The binder covers a patch of the target where helix, strand and loop meet, with greasy and aromatic side chains lying beside charged ones. The target is a bacterial glutathione S-transferase-related transmembrane protein, and the sequence shown may be only one of its domains.

Target sequence: MTSTATTSATHELSLSRTLAAPRHAVFRAWTDPTLLKQWFAPRPWSVSEAKLDVRPGGSNFIVMRSPDGQDYPNRGVYLEVVENERLVITDAYSEAWVPSEKPFITIILTFEEEVGDPGKTRYTARVRHWTAEDRETHEGMGFHEGWGRCTDQLEELAARL

The binder is an 83-residue minibinder built from three helices.

Starting binder sequence: SPSSSRKERLYRARIRILRDLLREALEEEDPEARERIEERILAAVREVRRLAREAGDPRGFYYVAAVYWALAARYERAARRAR

Co-folded model of the target and the binder:
């Protein structure tokens, strides 16, 4: 398992990994709410609710629950959906096309077959922030550790599908 | 308003404190000292969470989640032993 974290712009953090699962399984884990609930939050956090309308302009609603029982709702929209290849999700809108008051990130996910090995996925998550300051704060708060752990959980689940 | 501006400054200050505590915990090699830092992190998390909710600002929620995510190995290890 290989993980690469790259900052290619003043506003962006990223993670790139080869996952031991085919891309259709990784994509399903991101797009089926029953599956997403199993991996999206690093344990002991959990997902108490997931509603995913996976289409351009569709709503993305995920409630993360902290270990002490507090709920953190996150609302956004899908900007791009290309089956088994690409997802772009943003909290710049709470639903199409209702602007959010305080947007934080746009997530750009790509799922590519590993060259010569369709049982593996070259998985890239690019997380773009509105300001360099938010990017720097997010990194200092453990972006690489947290996203890396969620990605371990994603890989584990996707390998069983 | 001055009250809103002061609340925003408090919120940012608490985020900075939480970030610094997490860095300290990740760098601390002594398990007992690290545990004490983590207790301070949990207290700071509660404050950031409260301020984020009051401000309607999702950035605080993402940062709280990131902190718990960084500490996840300890919670997972403790849960496995409790089984």
């Amino acid at each position: 398992m290989t993980s690469t974290a790259t900052t290619s712009a003043t506003h962006e953090l990223s993670l790139s990994r080869t996952l031991a699962a085919p891309r259709h399984a990784v994509f399903r884990a991101w797009t089926d709410p029953t599956l997403l609930k199993q991996w999206f939050a690093p344990r002991p956090w959990s997902v108490s609710e997931a509603k995913l309308d996976v289409r351009p302009g569709g709503s993305n609603f995920i409630v993360m629950r902290s270990p002490d029982g507090q709920d953190y709702p996150n609302r956004g929209v899908y900007l791009e959906v290309v089956e088994n290849e690409r997802l772009v999700i943003t909290d710049a809108y709470s639903e199409a096309w209702v602007p959010s008051e305080k947007p934080f990130i746009t997530i750009i996910l790509t799922f590519e077959e590993e060259v010569g090995d369709p049982g593996k996925t070259r998985y890239t998550a690019r997380v773009r922030h509105w300001t360099a300051e938010d990017r720097e704060t997010h990194e200092g708060m453990g972006f690489h550790e947290g996203w890396g752990r969620c990605t371990d959980q994603l890989e584990e689940l996707a390998a069983r599908l | 308003s001055p009250s809103s501006s002061r609340k925003e400054r408090l919120y940012r200050a608490r985020i900075r404190i939480l970030r610094d505590l997490l860095r300290e915990a990740l760098e601390e090699e002594d398990p007992e000292a690290r545990e004490r830092i983590e207790e301070r992190i949990l207290a700071a998390v509660r404050e950031v969470r409260r301020l984020a909710r009051e401000a309607g600002d999702p950035r605080g929620f993402y940062y709280v989640a990131a902190v718990y995510w960084a500490l996840a190995a300890r919670y997972e290890r403790a849960a496995r032993r409790a089984r």

Every structure and every outcome here is computed; nothing has been measured in an assay. The starting design has no placement on the target that can be trusted, so its residues cannot be assigned contacts. Each variant is compared with the baseline, the best design so far, and replaces it only if predicted to bind better.

The first variant is I15Y+F61Y. Ile15 lies on helix 1 and Phe61 on helix 3; what either touches is unknown. Predicted affinity after I15Y+F61Y stands below that of the baseline, which is kept. The new tyrosines have no reliable contacts either. Each adds a polar hydroxyl, which may suit a greasy setting poorly.

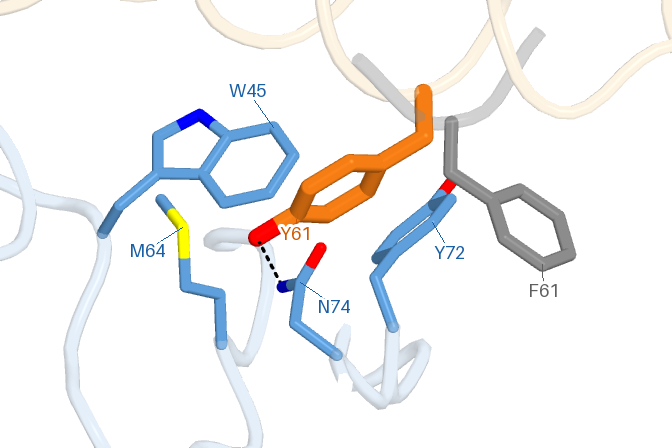
F61Y in close-up, with the old side chain gray, the new one orange, and target Trp45, Met64, Tyr72 and Asn74 blue. The close-ups each come from a single predicted structure, whose polar contacts are dashed; the text counts only contacts that most of the models share.

Next comes R19W+R53H, on helices 1 and 2. Both arginines are long and positively charged, with no contacts that can be read. Binding to the target is what is examined for this variant, and the predicted result is a loss relative to the baseline, which stays. The pose remains unresolved, so the contacts offer no explanation.

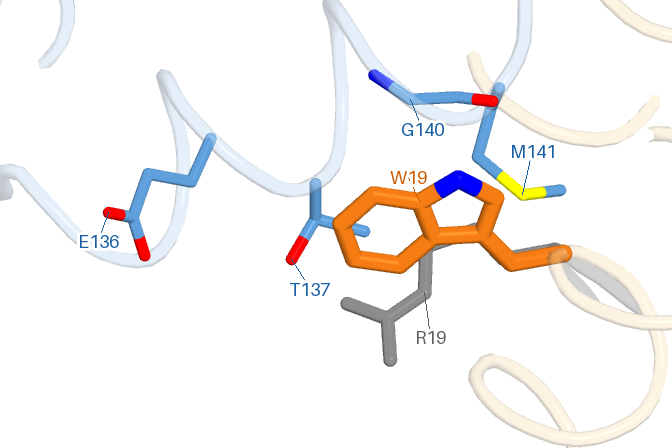
R19W in close-up, with target Glu136, Thr137, Gly140 and Met141.

Y63T+A66V changes two helix 3 positions, again without known contacts. One substitution trades a large aromatic for a small polar residue; the other adds branched bulk. Taken together, they appear to disfavor binding in the prediction, and the baseline is unchanged. No dependable contacts emerge, though the lost bulk at position 63 may matter.

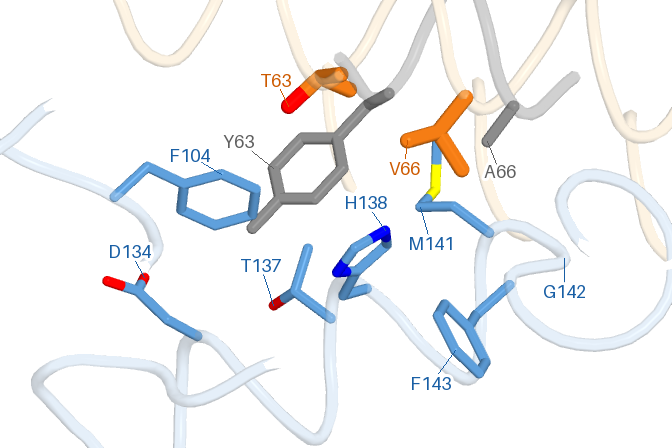
Y63T and A66V in close-up, with target residues including Phe104, Thr137, His138 and Met141.

D57E+V67I+L71Q touches the loop before helix 3 and two sites on that helix. Asp57 keeps its charge but lengthens, Val67 gains a carbon, and Leu71 becomes polar. None has an assignable partner. For this mutant, predicted target binding is diminished, and the baseline stands. The cause cannot be read from the model.

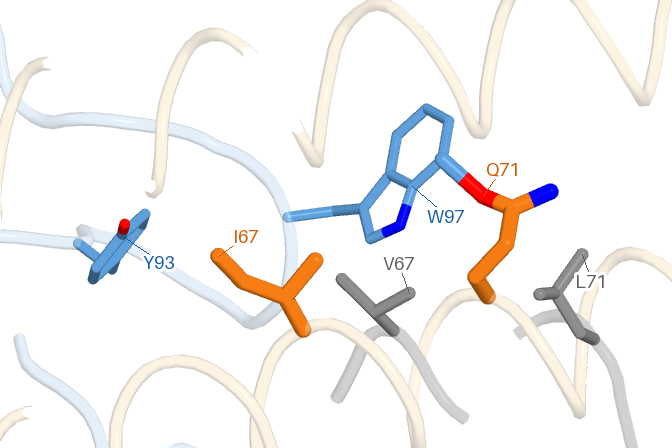
V67I and L71Q in close-up, the old binder laid onto the new pose, with target Tyr93 and Trp97.

D57E+R59V+A72M pairs the same loop change with two on helix 3: Arg59 loses its charge and Ala72 gains a long, flexible side chain. The old contacts are still unknown. Predicted affinity after these substitutions stands below that of the baseline, which is retained. The new residues have no trustworthy contacts, so the reason stays open.

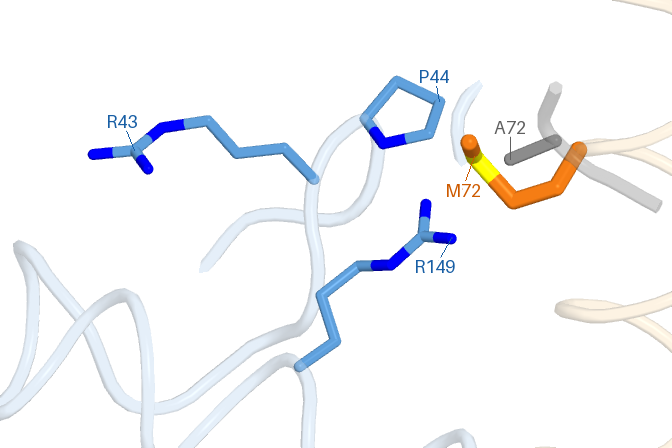
A72M in close-up, the old binder laid onto the new pose, with target Arg43, Pro44 and Arg149.

I15Q+L18N+F61M makes two greasy helix 1 positions polar and replaces an aromatic on helix 3 with a flexible thioether. The earlier contacts cannot be stated. The predicted result for target binding is a loss relative to the baseline, which remains in place. New contacts are equally unclear; polar groups where greasy ones sat are a plausible cost.

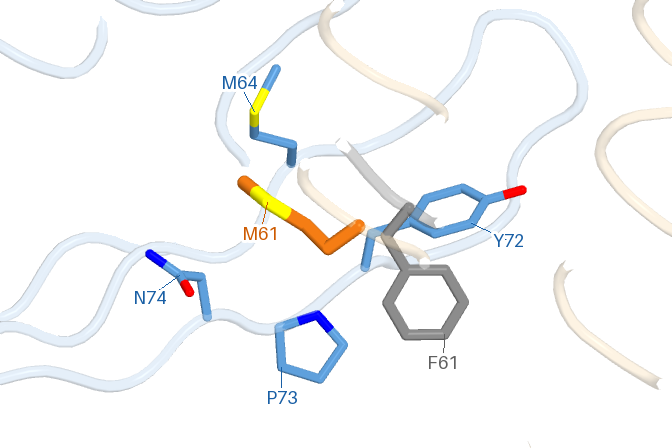
F61M in close-up, with target Met64, Tyr72, Pro73 and Asn74.

Y62K+Y63L+V67L+W69F rebuilds much of helix 3, whose contacts in the baseline are unresolved. Taken as a set, these substitutions appear to favor binding by a large margin in the prediction, and the variant becomes the baseline. A confident pose now appears. Lys62 forms a salt bridge with target Asp91 and lies against Phe104. Leu63 rests on Phe104, Thr137 and His138, Leu67 on Met141, and Phe69 on Pro42, Trp45 and Met64. The likely benefit is paired opposite charge plus greasy packing, though no single substitution can be credited.

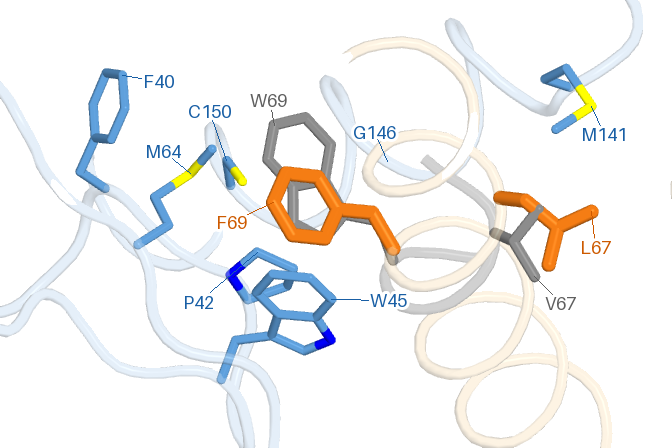
W69F and V67L in close-up, with target residues including Pro42, Trp45, Met64 and Met141.

R59Y+L67A+Y68H+A73R returns to helix 3. In the baseline, Arg59 lies along target Lys102, Pro103 and Phe104; Leu67 packs against Met141; Tyr68 meets Trp45 and Tyr72; Ala73 sits against Glu145 and Arg149. For this mutant, predicted target binding is greatly diminished, so the baseline is kept. The confident pose is gone. Alanine at 67 is probably too small to fill the space beside Met141, but the four changes are not separated.

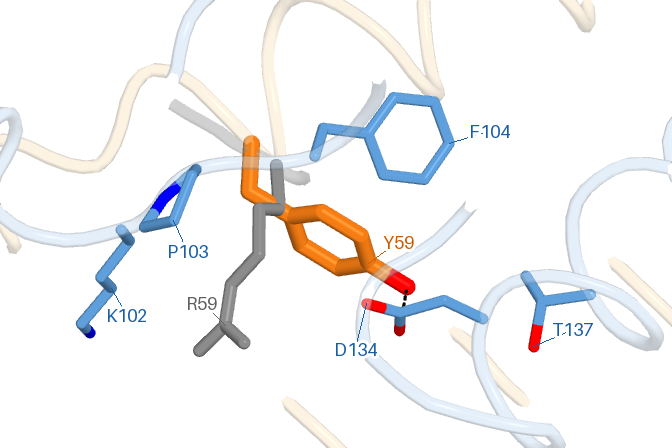
R59Y in close-up, with target Lys102, Pro103, Phe104, Asp134 and Thr137.

I15V+A66V+Y68W+F69M follows. Ile15 contacts target Met141, Ala66 only grazes His138, Met141 and Gly142, Tyr68 lies on Trp45 and Tyr72, and Phe69 on Pro42, Trp45 and Met64. Predicted affinity after these substitutions stands far below that of the baseline, which is unchanged. No reliable contacts survive. Losing the aromatic ring at 69 may contribute, but the contacts cannot apportion blame.

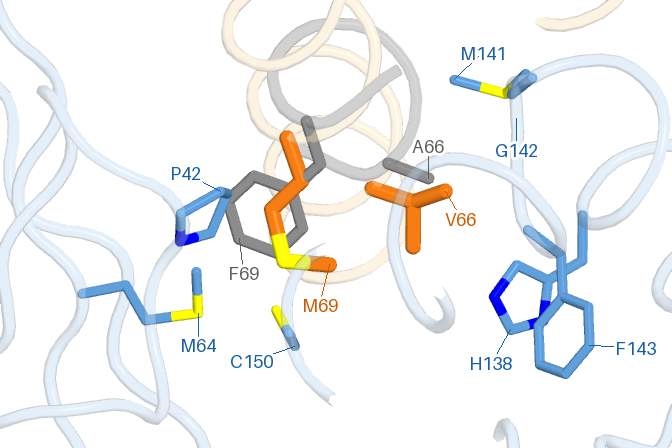
F69M and A66V in close-up, with target residues including Pro42, Met64, His138 and Met141.

R19M+A65L+A66T spans helices 1 and 3. Arg19 packs on target Gly140 and Met141, Ala65 on Tyr72, and Ala66 makes only light contact with His138, Met141 and Gly142. The predicted result for target binding is a gain over the baseline, and the variant is carried forward. Met19 now reaches Thr137 as well, Leu65 covers Pro42, Trp45 and Met64, and Thr66 hydrogen-bonds to His138. Elsewhere, binder Arg49 gains a salt bridge with Asp68, while Phe69 lets go of Trp45 and Met64. Larger greasy side chains probably cover this surface better.

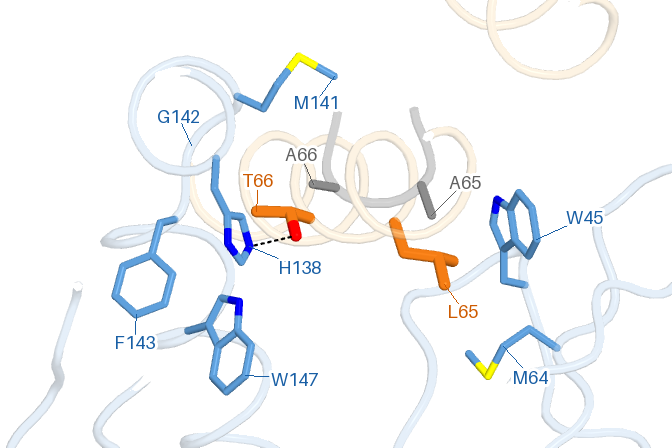
A66T and A65L in close-up, with target residues including Trp45, Met64, His138 and Gly142.

R12Y+G56Q+Y68S is next. Arg12, on helix 1, has a salt bridge with target Asp134; Gly56, in the loop, grazes Lys102; Tyr68 packs on Pro42, Pro44 and Trp45. Taken as a set, the substitutions appear to disfavor binding strongly in the prediction, and the baseline holds. Tyr12 only skims Asp134, Gln56 has no lasting contact, and Ser68 keeps Trp45 alone. The lost charge pair and lost aromatic bulk both fit the result.

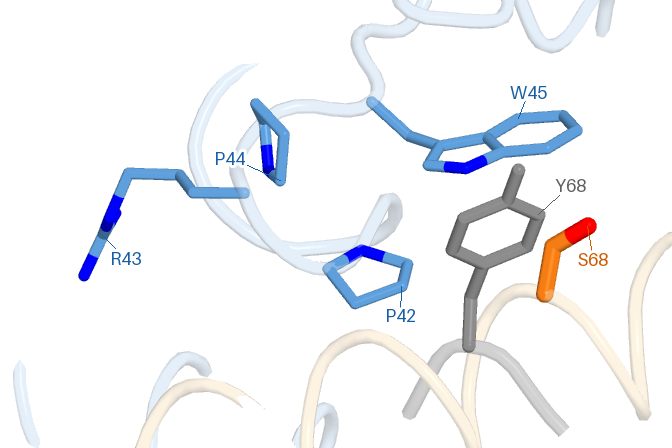
Y68S in close-up, with target Pro42, Arg43, Pro44 and Trp45.

I15V+R53N+R59D alters all three helices. Ile15 packs on target Met141, the Arg53 side chain hydrogen-bonds to the backbone of Asp71, and Arg59 lies on Lys102, Pro103 and Phe104 despite sharing Lys102's charge. For this mutant, predicted target binding is greatly diminished; the baseline remains. The new side chains have no reliable contacts. An acid near Lys102 might look favorable, yet it does not rescue the variant, perhaps because the shorter side chains cover less.

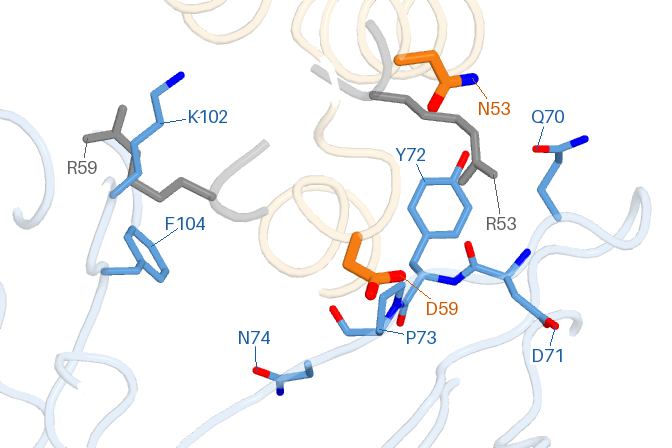
R59D and R53N in close-up, the variant laid onto the earlier design's pose, with target residues including Asp71, Tyr72, Lys102 and Phe104.

E8F+L65F+Y68L changes Glu8, which lightly touches target Lys102 from helix 1, along with Leu65, packed on Pro42, Trp45 and Met64, and Tyr68, packed on Pro42, Pro44 and Trp45. Predicted affinity after these substitutions stands far below that of the baseline, which is kept. Contacts can no longer be assigned. Phenylalanine may be too bulky at 65, but the data do not isolate it.

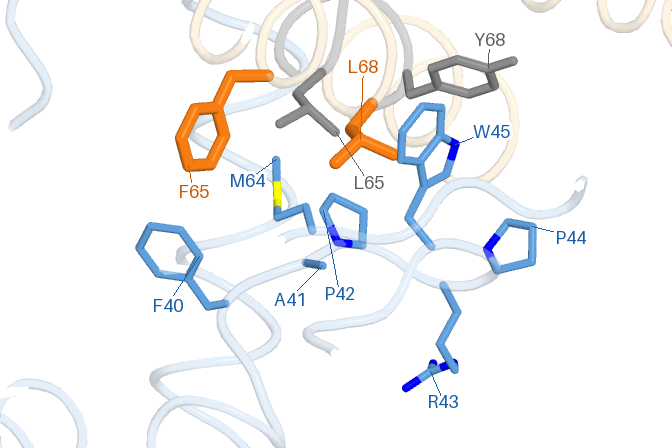
L65F and Y68L in close-up, with target residues including Pro42, Pro44, Trp45 and Met64.

R12I+R53Q+D57H+F61A removes several defined partners: Arg12's salt bridge with target Asp134, Arg53's hydrogen bond to the Asp71 backbone, Asp57's contact with Lys102, and Phe61's packing on Tyr72 and Asn74. The predicted result for target binding is a large loss relative to the baseline, which stays. No dependable contacts replace them. Isoleucine cannot pair with Asp134's charge, a likely part of the cost.

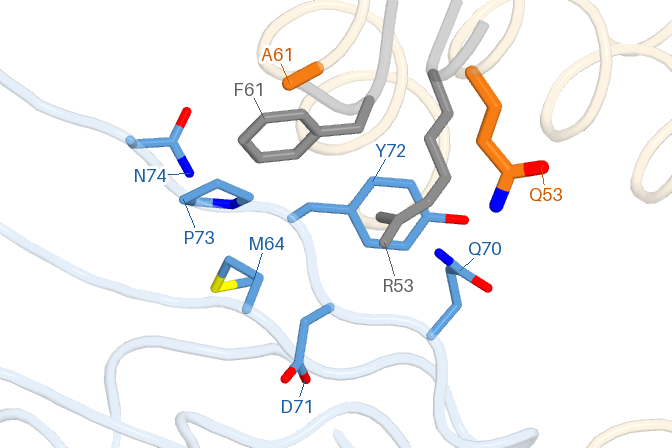
R53Q and F61A in close-up, with target residues including Met64, Asp71, Tyr72 and Asn74.

R16E+L26K+R40E works mostly away from the interface. Arg16 and Arg40 have no steady target contact, and Leu26 only brushes Glu145. Taken as a set, the substitutions appear to favor binding in the prediction, and the variant becomes the baseline. None of the new side chains holds a steady contact. Phe61 gains packing on target Trp45 and Met64, while Arg49 loses its hydrogen bond to Ser66. These shifts do not clearly explain the gain.

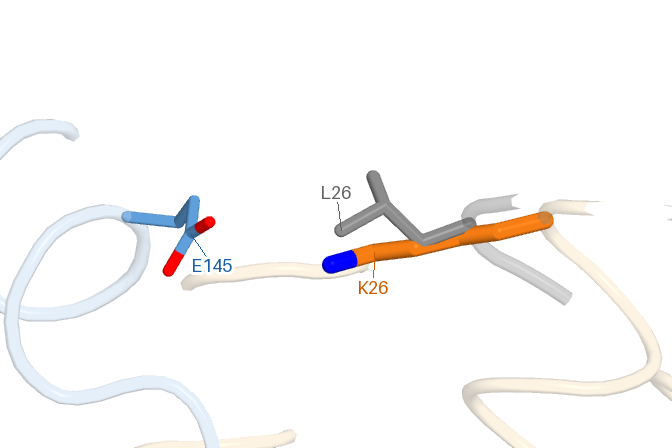
L26K in close-up, with target Glu145.

E38I+R83Q alters helix 2 and the C-terminal end, where neither original residue steadily meets the target. For this mutant, predicted target binding is enhanced, and it is carried forward. Ile38 still makes no contact and Gln83 merely grazes Pro67. Ala70, Ala72 and Ala73 gain packing on target Gly142, Arg149 and Glu145 respectively, but why distant changes should cause this is unclear.

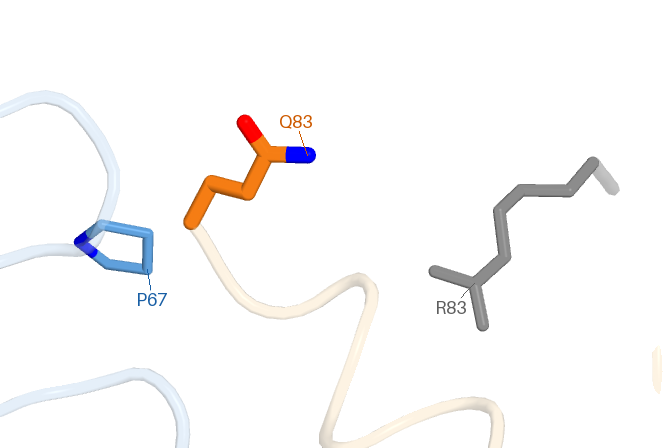
R83Q in close-up, the old binder laid onto the new pose, with target Pro67.

K26N+R49F+F61Q begins from Lys26 lightly touching target Glu145, Arg49 packing on Trp45 and hydrogen-bonding to Tyr72, and Phe61 packing on Trp45, Met64 and Tyr72. Predicted affinity after these substitutions stands below that of the baseline, which is unchanged. Phe49 keeps only packing on Tyr72, while Asn26 and Gln61 have no steady contact. Loss of the aromatic ring at 61 is a likely contributor.

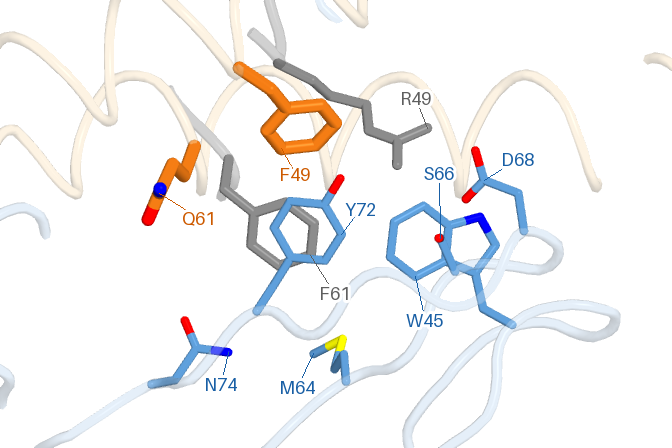
R49F and F61Q in close-up, with target residues including Trp45, Met64, Asp68 and Tyr72.

The best design overall is therefore the E38I+R83Q variant, predicted to bind far better than the start.

Final binder sequence: SPSSSRKERLYRARIEILMDLLREAKEEEDPEARERIIEEILAAVREVRRLAREAGDPRGFKLVLTLYFALAARYERAARRAQ

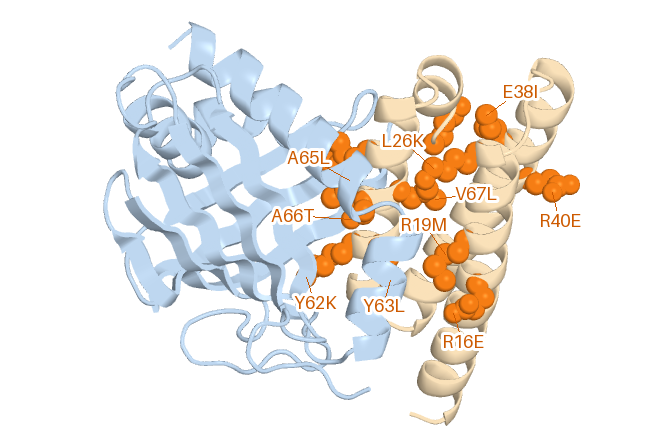
The whole final complex, with the target pale blue, the binder pale orange, and side chains that differ from the start shown as orange spheres.

The predictions favor a binder whose third helix carries most of the interface. Aromatic residues suit positions 61, 68 and 69, facing a surface that includes target Pro42, Trp45 and Met64; every replacement tried at 61 and 68 falls in a losing variant. Leucine suits 63, 65 and 67, and threonine at 66 adds a hydrogen bond to His138, whereas valine there appears only in losing variants. On helix 1, Ile15 and Met19 offer greasy contact near Met141 and Gly140. Charge works best where it has a partner: Arg12 with Asp134, Lys62 with Asp91, and Arg74 with Glu145. Arg53 is worth keeping for its hydrogen bonds to Gln70 and the Asp71 backbone, and Arg59 for its packing around Phe104, even with Lys102 nearby. What to avoid is trimming or making polar the greasy helix 3 contacts, and removing paired charges. Because substitutions were always tested in groups, these remain preferences of the predictions, not proven effects of single residues.